The target was a DUF551 domain-containing protein from Haemophilus parahaemolyticus.

Target sequence: MSNWIKCSERLPEVIGEFNMSHSILLYGQEDVFEPFCIFIGYMIEGNRFYSDNGECENITHWQPLPEPPREK

Starting nanobody, numbered sequentially along the chain: QVQLVESGGGLVQAGDSLTLSCAASGRTSSIRGMGWFRQHPGKEREFVASINWRFGVTYYADSVKGRFTISRDDVKNMVYLQMNSLKPEDTAVYYCAALARDSSDPSGRLYPYWGQGTQVTVSS

Modelled complex:
């Protein structure tokens, strides 16, 4: 079960005054030519989202990363 | 995990320039951002400037915007603060800080790491 948060309703929290969030799950486009999909990224300077490939486009939702799997 | 050492502080006169340096060591591949903070006598530490490590995106406190420049050398794991047009109110202990992952926390959460600080004194 996922708990997606609309960016229009609440943005990710930045870490103190570092102007950067923790790593989070994003829903949107890594590039204007890419389909909407889920990927890992972060937010800086308020509404600007990044992945390992650079600034992202049309990020509409986010959620915290899940906890690691339990080993049993 | 990450150790930070500042250098370049000193005594200067108003209007002078000064460059601070910060060297990072340890698990430097885990660094996601670095910045500078300062603490005036008797006050809490305040933000000065930050730089996103991967893409070099910078951010500045309003009080230093236009006068200070943060930059990096990611080969040497160094961050610099060029301080121009220094004023007596810039007098503070300047701390280098890094946001990095900690190997003891598999969640991927970022943690702040701090240097010991370097004194900058600006006389009129």
């Amino acid at each position: 079960m996922s708990n997606w948060i609309k960016c229009s309703e609440r943005l990710p929290e930045v870490i103190g005054e570092f102007n950067m969030s923790h790593s989070i799950l994003l829903y949107g486009q890594e590039d204007v030519f890419e389909p909407f999909c889920i990927f890992i990224g972060y937010m800086i300077e308020g509404n600007r989202f990044y992945s390992d490939n650079g600034e992202c486009e049309n990020i509409t939702h986010w959620q915290p990363l899940p906890e690691p799997p339990r080993e049993k | 995990q990450v150790q930070l050492v500042e250098s370049g502080g000193g005594l200067v006169q108003a209007g002078d320039s000064l460059t601070l340096s910060c060297a990072a060591s340890g698990r430097t591949s885990s660094i996601r951002g670095m910045g500078w903070f300062r603490q005036h006598p008797g006050k809490e530490r305040e933000f000065v400037a930050s730089i996103n490590w991967r893409f070099g995106v910078t951010y500045y406190a309003d009080s230093v915007k236009g006068r200070f420049t943060i930059s990096r050398d990611d080969v040497k794991n160094m961050v610099y603060l060029q301080m121009n047009s220094l004023k007596p109110e810039d007098t503070a202990v300047y701390y280098c800080a890094a946001l990095a992952r900690d190997s003891s926390d598999p969640s991927g959460r970022l943690y702040p790491y701090w240097g010991q600080g370097t004194q900058v004194t600006v006389s009129s």

Every structure and effect described here was computed rather than measured.

The first mutant changed proline 106 to threonine and leucine 110 to glycine, both in the binder's CDR3. The pair was predicted to hinder binding. Neither this mutant nor the starting design settled into a reliable pose, so contacts could not explain the difference. The starting design remained the reference, the design to beat.

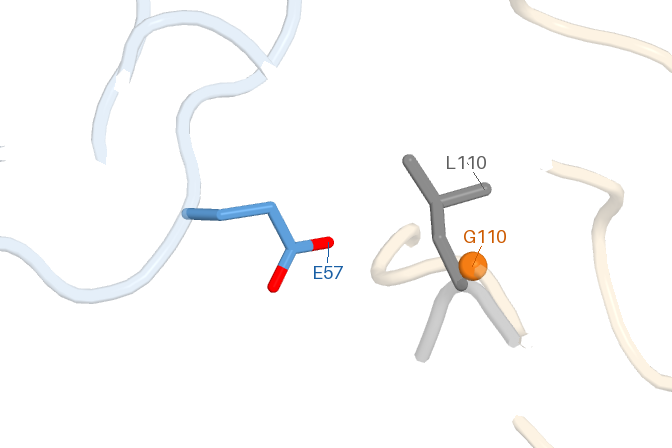
Leucine 110 to glycine near target Glu57, with the old binder overlaid on the new pose; in close-ups, old side chains are gray, new ones orange and target residues blue. Only one of the repeated predictions is pictured each time, with dashes for its possible hydrogen bonds; a bond that most other predictions lack is treated as absent in the text.

The predicted effect of changing leucine 99 to tryptophan and proline 112 to leucine was weaker binding. Both substitutions added hydrophobic bulk to CDR3, but the binder's placement stayed uncertain, leaving no contacts to interpret. Neither was kept.

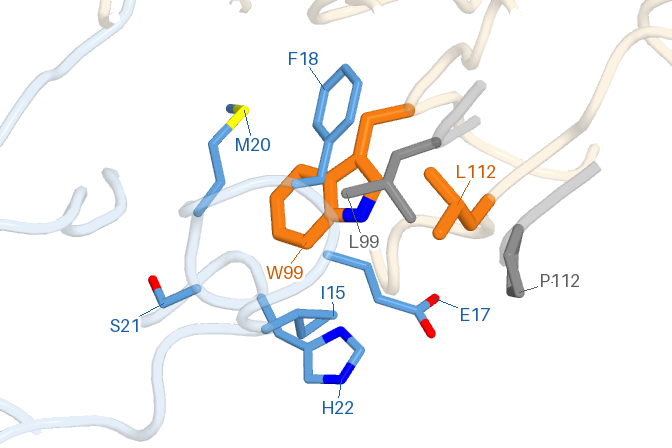
Leucine 99 to tryptophan and proline 112 to leucine, with target Ile15, Phe18 and Met20.

With arginine 32 to tyrosine in CDR1 and asparagine 52 to leucine in CDR2, the modelled complex was likely tighter than with the reference. A well-defined pose emerged, in which Tyr32 rested against the target's Met20 and Leu52 met its Met20, Tyr42 and Tyr50. Replacing polar side chains with more hydrophobic ones plausibly suited this greasy patch. This mutant became the reference.

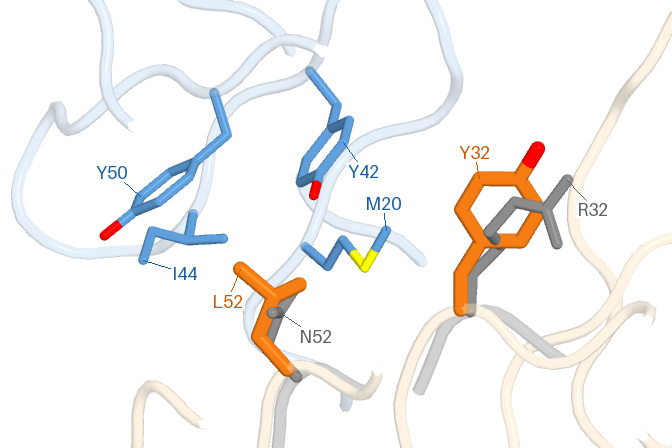
Asparagine 52 to leucine and arginine 32 to tyrosine, with target Met20, Tyr42, Ile44 and Tyr50.

After tyrosine 59 to aspartate in CDR2 and arginine 101 to lysine in CDR3, the complex was predicted to form about as readily as before. Tyr59 had touched the target's Asn19 and hydrogen-bonded to its Glu45, whereas Asp59 lost both interactions and put a negative charge near that glutamate. Lysine, like arginine, only grazed target Ser23. A new hydrogen bond from the binder's Arg54 to the backbone of target Asp52 may have offset the losses. The reference stood.

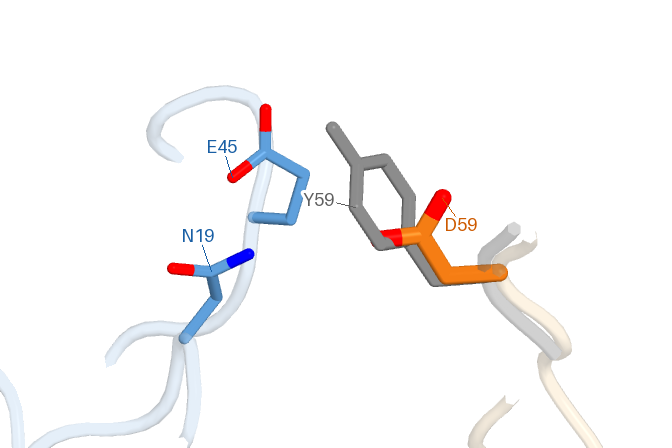
Tyrosine 59 to aspartate, with target Asn19 and Glu45.

The mutant carrying valine 57 to glutamate in CDR2 and leucine 99 to threonine was expected to bind far less avidly than the reference. Val57 had leaned on the target's Tyr50, and Leu99 had nestled among its Ile15, Phe18 and Met20. With both made more polar, the pose became unreliable, probably because two hydrophobic contacts were compromised at once.

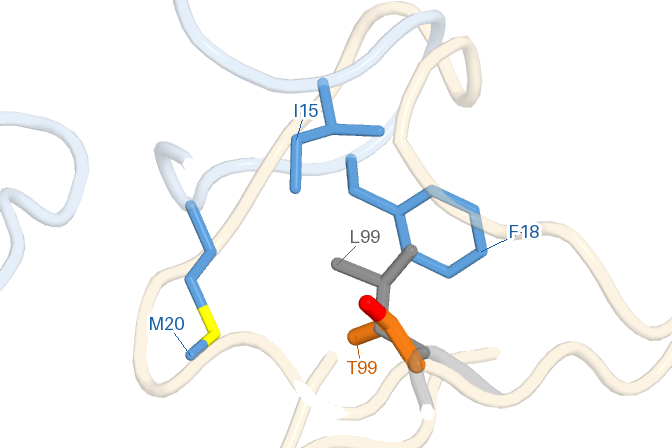
Leucine 99 to threonine, overlaid on the earlier design's pose, with target Ile15, Phe18 and Met20.

Changing phenylalanine 55 to leucine in CDR2 and leucine 99 to asparagine hindered predicted binding. The ring of Phe55 had covered the target's Tyr50 and its loop from Asp52 to Gly54. Leucine offers a smaller surface, and asparagine seemed a poor match for the nonpolar surroundings of position 99. No dependable pose remained, and the pair was dropped.

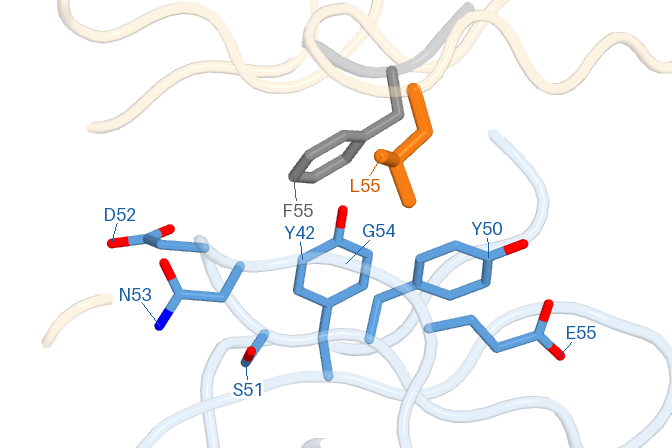
Phenylalanine 55 to leucine, with target Tyr50 and Asp52 through Gly54.

The computed effect of tyrosine 111 to threonine and proline 112 to glutamate, both in CDR3, was stronger binding. Position 111 made no consistent contact either way. Pro112 had touched only the target's Phe18, while Glu112 also reached Ile15, perhaps through the nonpolar stem of its side chain. Elsewhere, the binder's Tyr32 gained target Tyr42 and Val57 gained target Ile44, although Phe55 slipped off target Asp52. The benefit could not be assigned to one substitution, and both entered the reference.

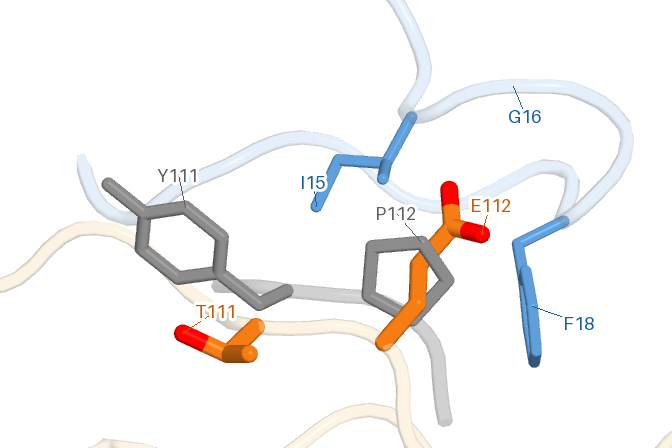
Proline 112 to glutamate and tyrosine 111 to threonine, with target Ile15, Gly16 and Phe18.

With arginine 54 to glycine in CDR2 and glycine 108 to isoleucine in CDR3, the complex was predicted to be far looser than with the reference. The original residues had merely brushed the target's Asp52 and Ser23, respectively, yet the mutant could not be placed reliably. Such light contacts did not explain the loss. Glycine allows backbone shapes that other residues resist, so adding or removing one may have disturbed the loops.

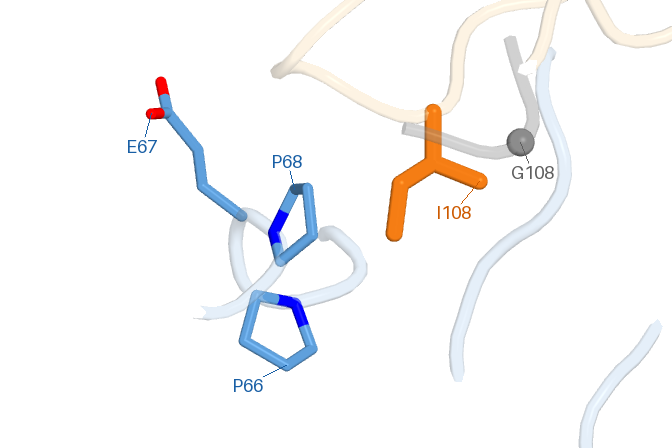
Glycine 108 to isoleucine, with target Pro66, Glu67 and Pro68.

Upon changing leucine 52 to phenylalanine and leucine 110 to tryptophan, the complex was predicted to form less readily. Leu52 had fitted among the target's Met20, Tyr42, Ile44 and Tyr50. Leu110 had lain against target Ile15 and Met20 while its backbone hydrogen-bonded to His22. The aromatic replacements left the pose uncertain, suggesting that at least one site lacked room for a ring.

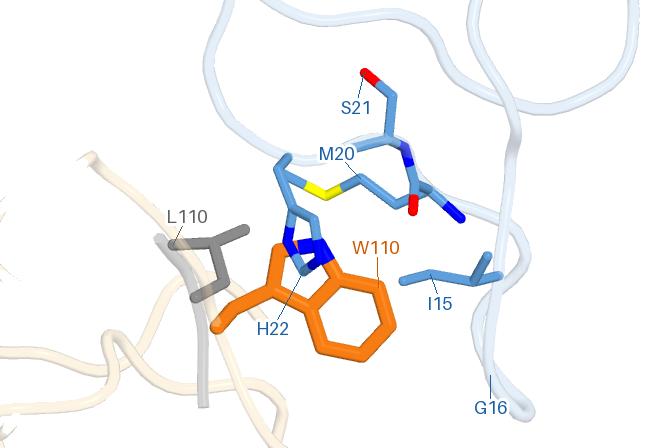
Leucine 110 to tryptophan, with target Ile15, Met20 and His22.

The mutant with phenylalanine 55 to glutamate and glycine 108 to threonine was expected to bind less avidly than the reference. It gave up the ring that had covered the target's Tyr50, Asn53 and Gly54, and it had no trustworthy pose. A carboxylate near target Asp52 could have been unwelcome, or CDR3 may have missed the flexibility of Gly108, which had scarcely touched the target.

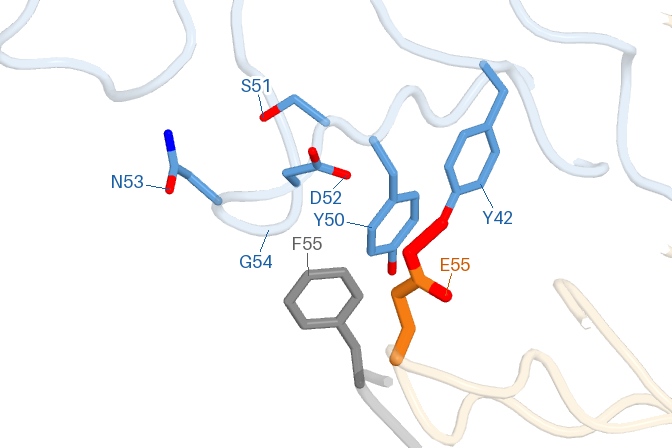
Phenylalanine 55 to glutamate, with target Tyr50 and Asp52 through Gly54.

For this binder, leucine 52 to isoleucine with arginine 54 to glycine was predicted to hinder binding. Ile52 kept the target's Met20 but lost Tyr42, Ile44 and Tyr50, and Gly54 gave up a faint contact with target Asp52. The binder's Tyr59 replaced Val57 against target Ile44, and Leu110 gained contact with target His22. Isoleucine is as hydrophobic as leucine but branches closer to the backbone, so shape probably mattered at position 52.

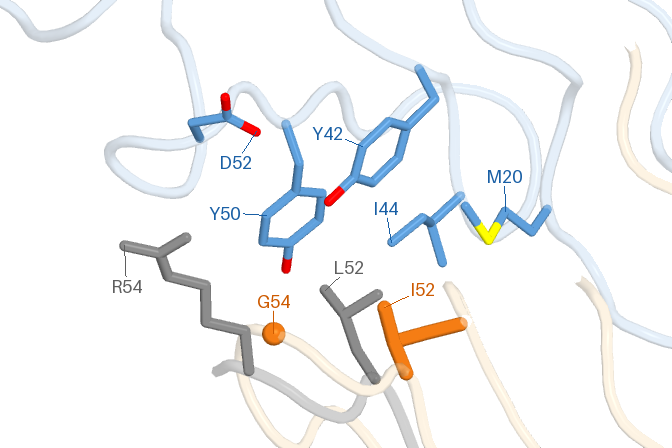
Leucine 52 to isoleucine and arginine 54 to glycine, with target Met20, Tyr42, Ile44, Tyr50 and Asp52.

The predicted effect of glycine 33 to glutamate, alone in CDR1, was stronger binding. Glycine had made no lasting contact. Glu33 lay against the target's Phe18 and Asn19 and hydrogen-bonded to Asn19 and to the backbone at both Asn19 and Met20. The binder's Ser50 also gained a hydrogen bond to Asn19, while Val57 lost target Ile44. A carboxylate is a good acceptor for backbone amides, which probably helped it grip this loop. The mutant became the reference.

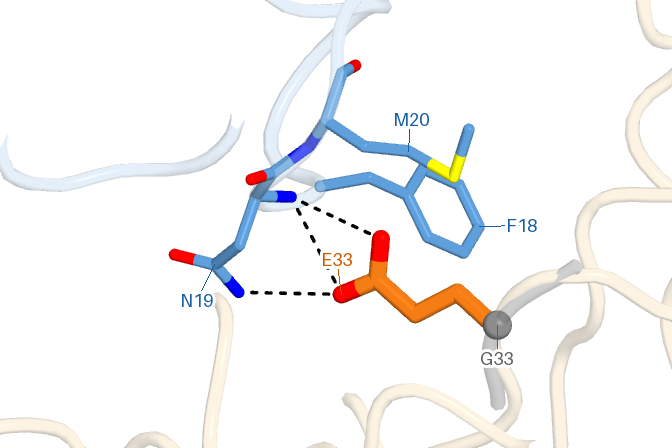
Glycine 33 to glutamate, with target Phe18, Asn19 and Met20.

With serine 107 to threonine in CDR3, the modelled complex was likely no different in strength from that of the reference. Both residues only skimmed the target's Leu65 and Pro68, so the extra methyl group apparently had little to do. Serine stayed.

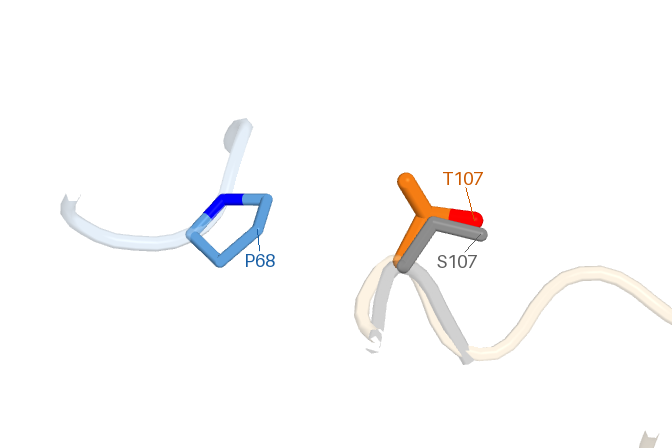
Serine 107 to threonine, with target Pro68.

After arginine 109 to glutamine in CDR3, the complex was predicted to form less readily. Both side chains lay against the target's His22 and hydrogen-bonded to it, so the contacts did not account for the decline. Arginine's reach, or its positive charge against an acidic target, may have mattered, and it was retained.

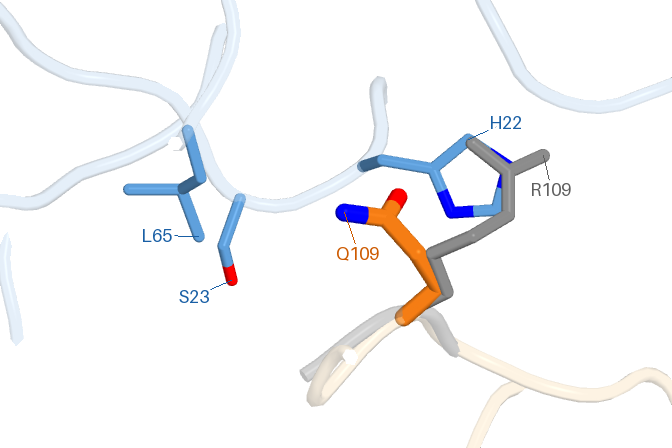
Arginine 109 to glutamine, with target His22, Ser23 and Leu65.

The mutant combining tyrosine 32 back to arginine with tryptophan 53 to methionine in CDR2 was expected to bind more avidly than the reference. Arg32 kept the contact with the target's Met20 but lost Tyr42, and position 53 had no stable partner before or after. The binder's Leu52 also lost target Tyr42, while Val57 regained target Ile44. These shifts did not clearly explain the gain, but they suggested that the Tyr42 contact was dispensable. Both substitutions were carried forward.

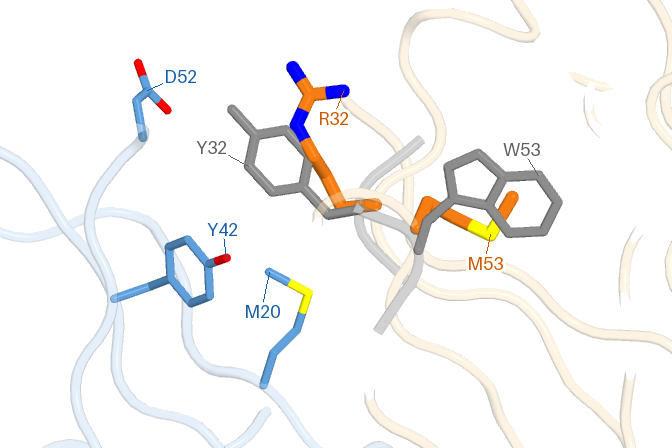
Tyrosine 32 to arginine and tryptophan 53 to methionine, with target Met20, Tyr42 and Asp52.

Changing serine 50 to glutamine in CDR2 and arginine 109 to tyrosine greatly hindered predicted binding. Gln50 bonded to the backbone of the target's Asn19, but the binder's Glu33 lost its hydrogen bonds to that residue and its contact with target Phe18. The longer glutamine may have crowded it out. Tyr109 still touched target His22, though without a hydrogen bond. A new salt bridge from the binder's Arg45 to target Glu17 and a restored contact between Leu52 and target Tyr42 did not compensate.

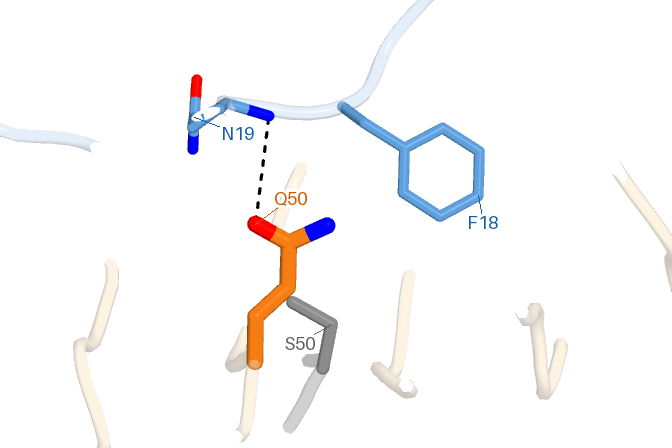
Serine 50 to glutamine, with target Phe18 and Asn19.

The expected effect of leucine 52 to tyrosine and valine 57 to threonine was much weaker binding. Tyr52 retained the contacts with the target's Met20 and Ile44, whereas Thr57 left Ile44 and only glanced off Tyr50. The binder's Glu33 again lost its hold on target Asn19, and the salt bridge between Arg45 and target Glu17 reappeared. The larger ring may have shifted the binder enough to break the polar network. The reference was unchanged.

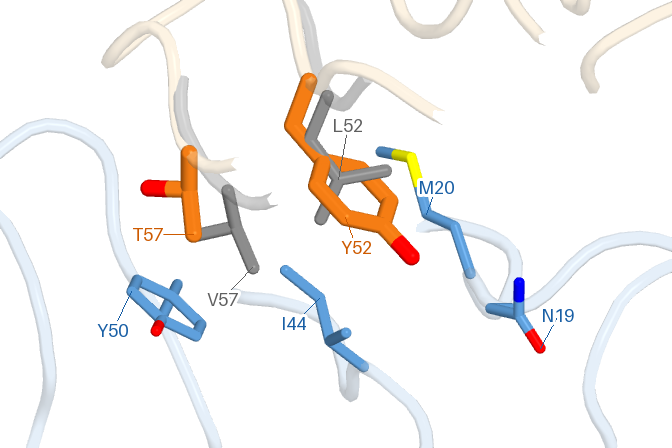
Leucine 52 to tyrosine and valine 57 to threonine, with target Asn19, Met20, Ile44 and Tyr50.

The best design overall therefore carried Glu33, Leu52, Met53, Thr111 and Glu112, with the original arginine back at position 32. It was predicted to bind far better than the starting nanobody, through a confidently modelled interface.

Final sequence: QVQLVESGGGLVQAGDSLTLSCAASGRTSSIREMGWFRQHPGKEREFVASILMRFGVTYYADSVKGRFTISRDDVKNMVYLQMNSLKPEDTAVYYCAALARDSSDPSGRLTEYWGQGTQVTVSS

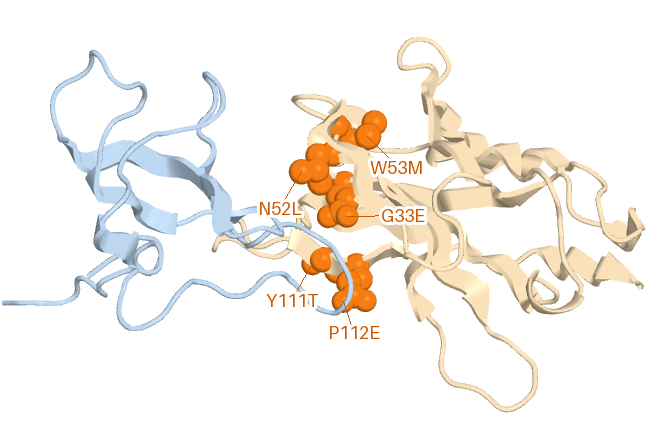
The final complex, with the target in pale blue, the binder in pale orange and side chains that differ from the start as orange spheres.

The predictions favored a binder that enclosed the target's loop from Ile15 to His22. Its Ile15, Phe18 and Met20 suited hydrophobic partners, notably the binder's Leu99 and Leu110, with framework Phe37 and Trp114 also meeting Phe18. The loop's polar groups suited hydrogen bonds: glutamate at binder position 33 and a small serine at 50 for Asn19, and arginine at 109 for His22. Glu33 and Arg109 had the clearest support, each having been tested alone. On the neighboring surface, the models favored leucine at binder position 52 for target Met20 and Ile44, valine at 57 for Ile44, and phenylalanine at 55 for Tyr50 and the loop beyond it.

The predictions argued against aromatic rings or isoleucine at binder position 52, polar residues at 55, 57 and 99, tryptophan at 99 or 110, and replacing Gly108, although all of these came from paired substitutions. Above all, they favored leaving Glu33's hydrogen bonds intact, since both mutants that disrupted them were expected to bind far more weakly despite gaining a salt bridge.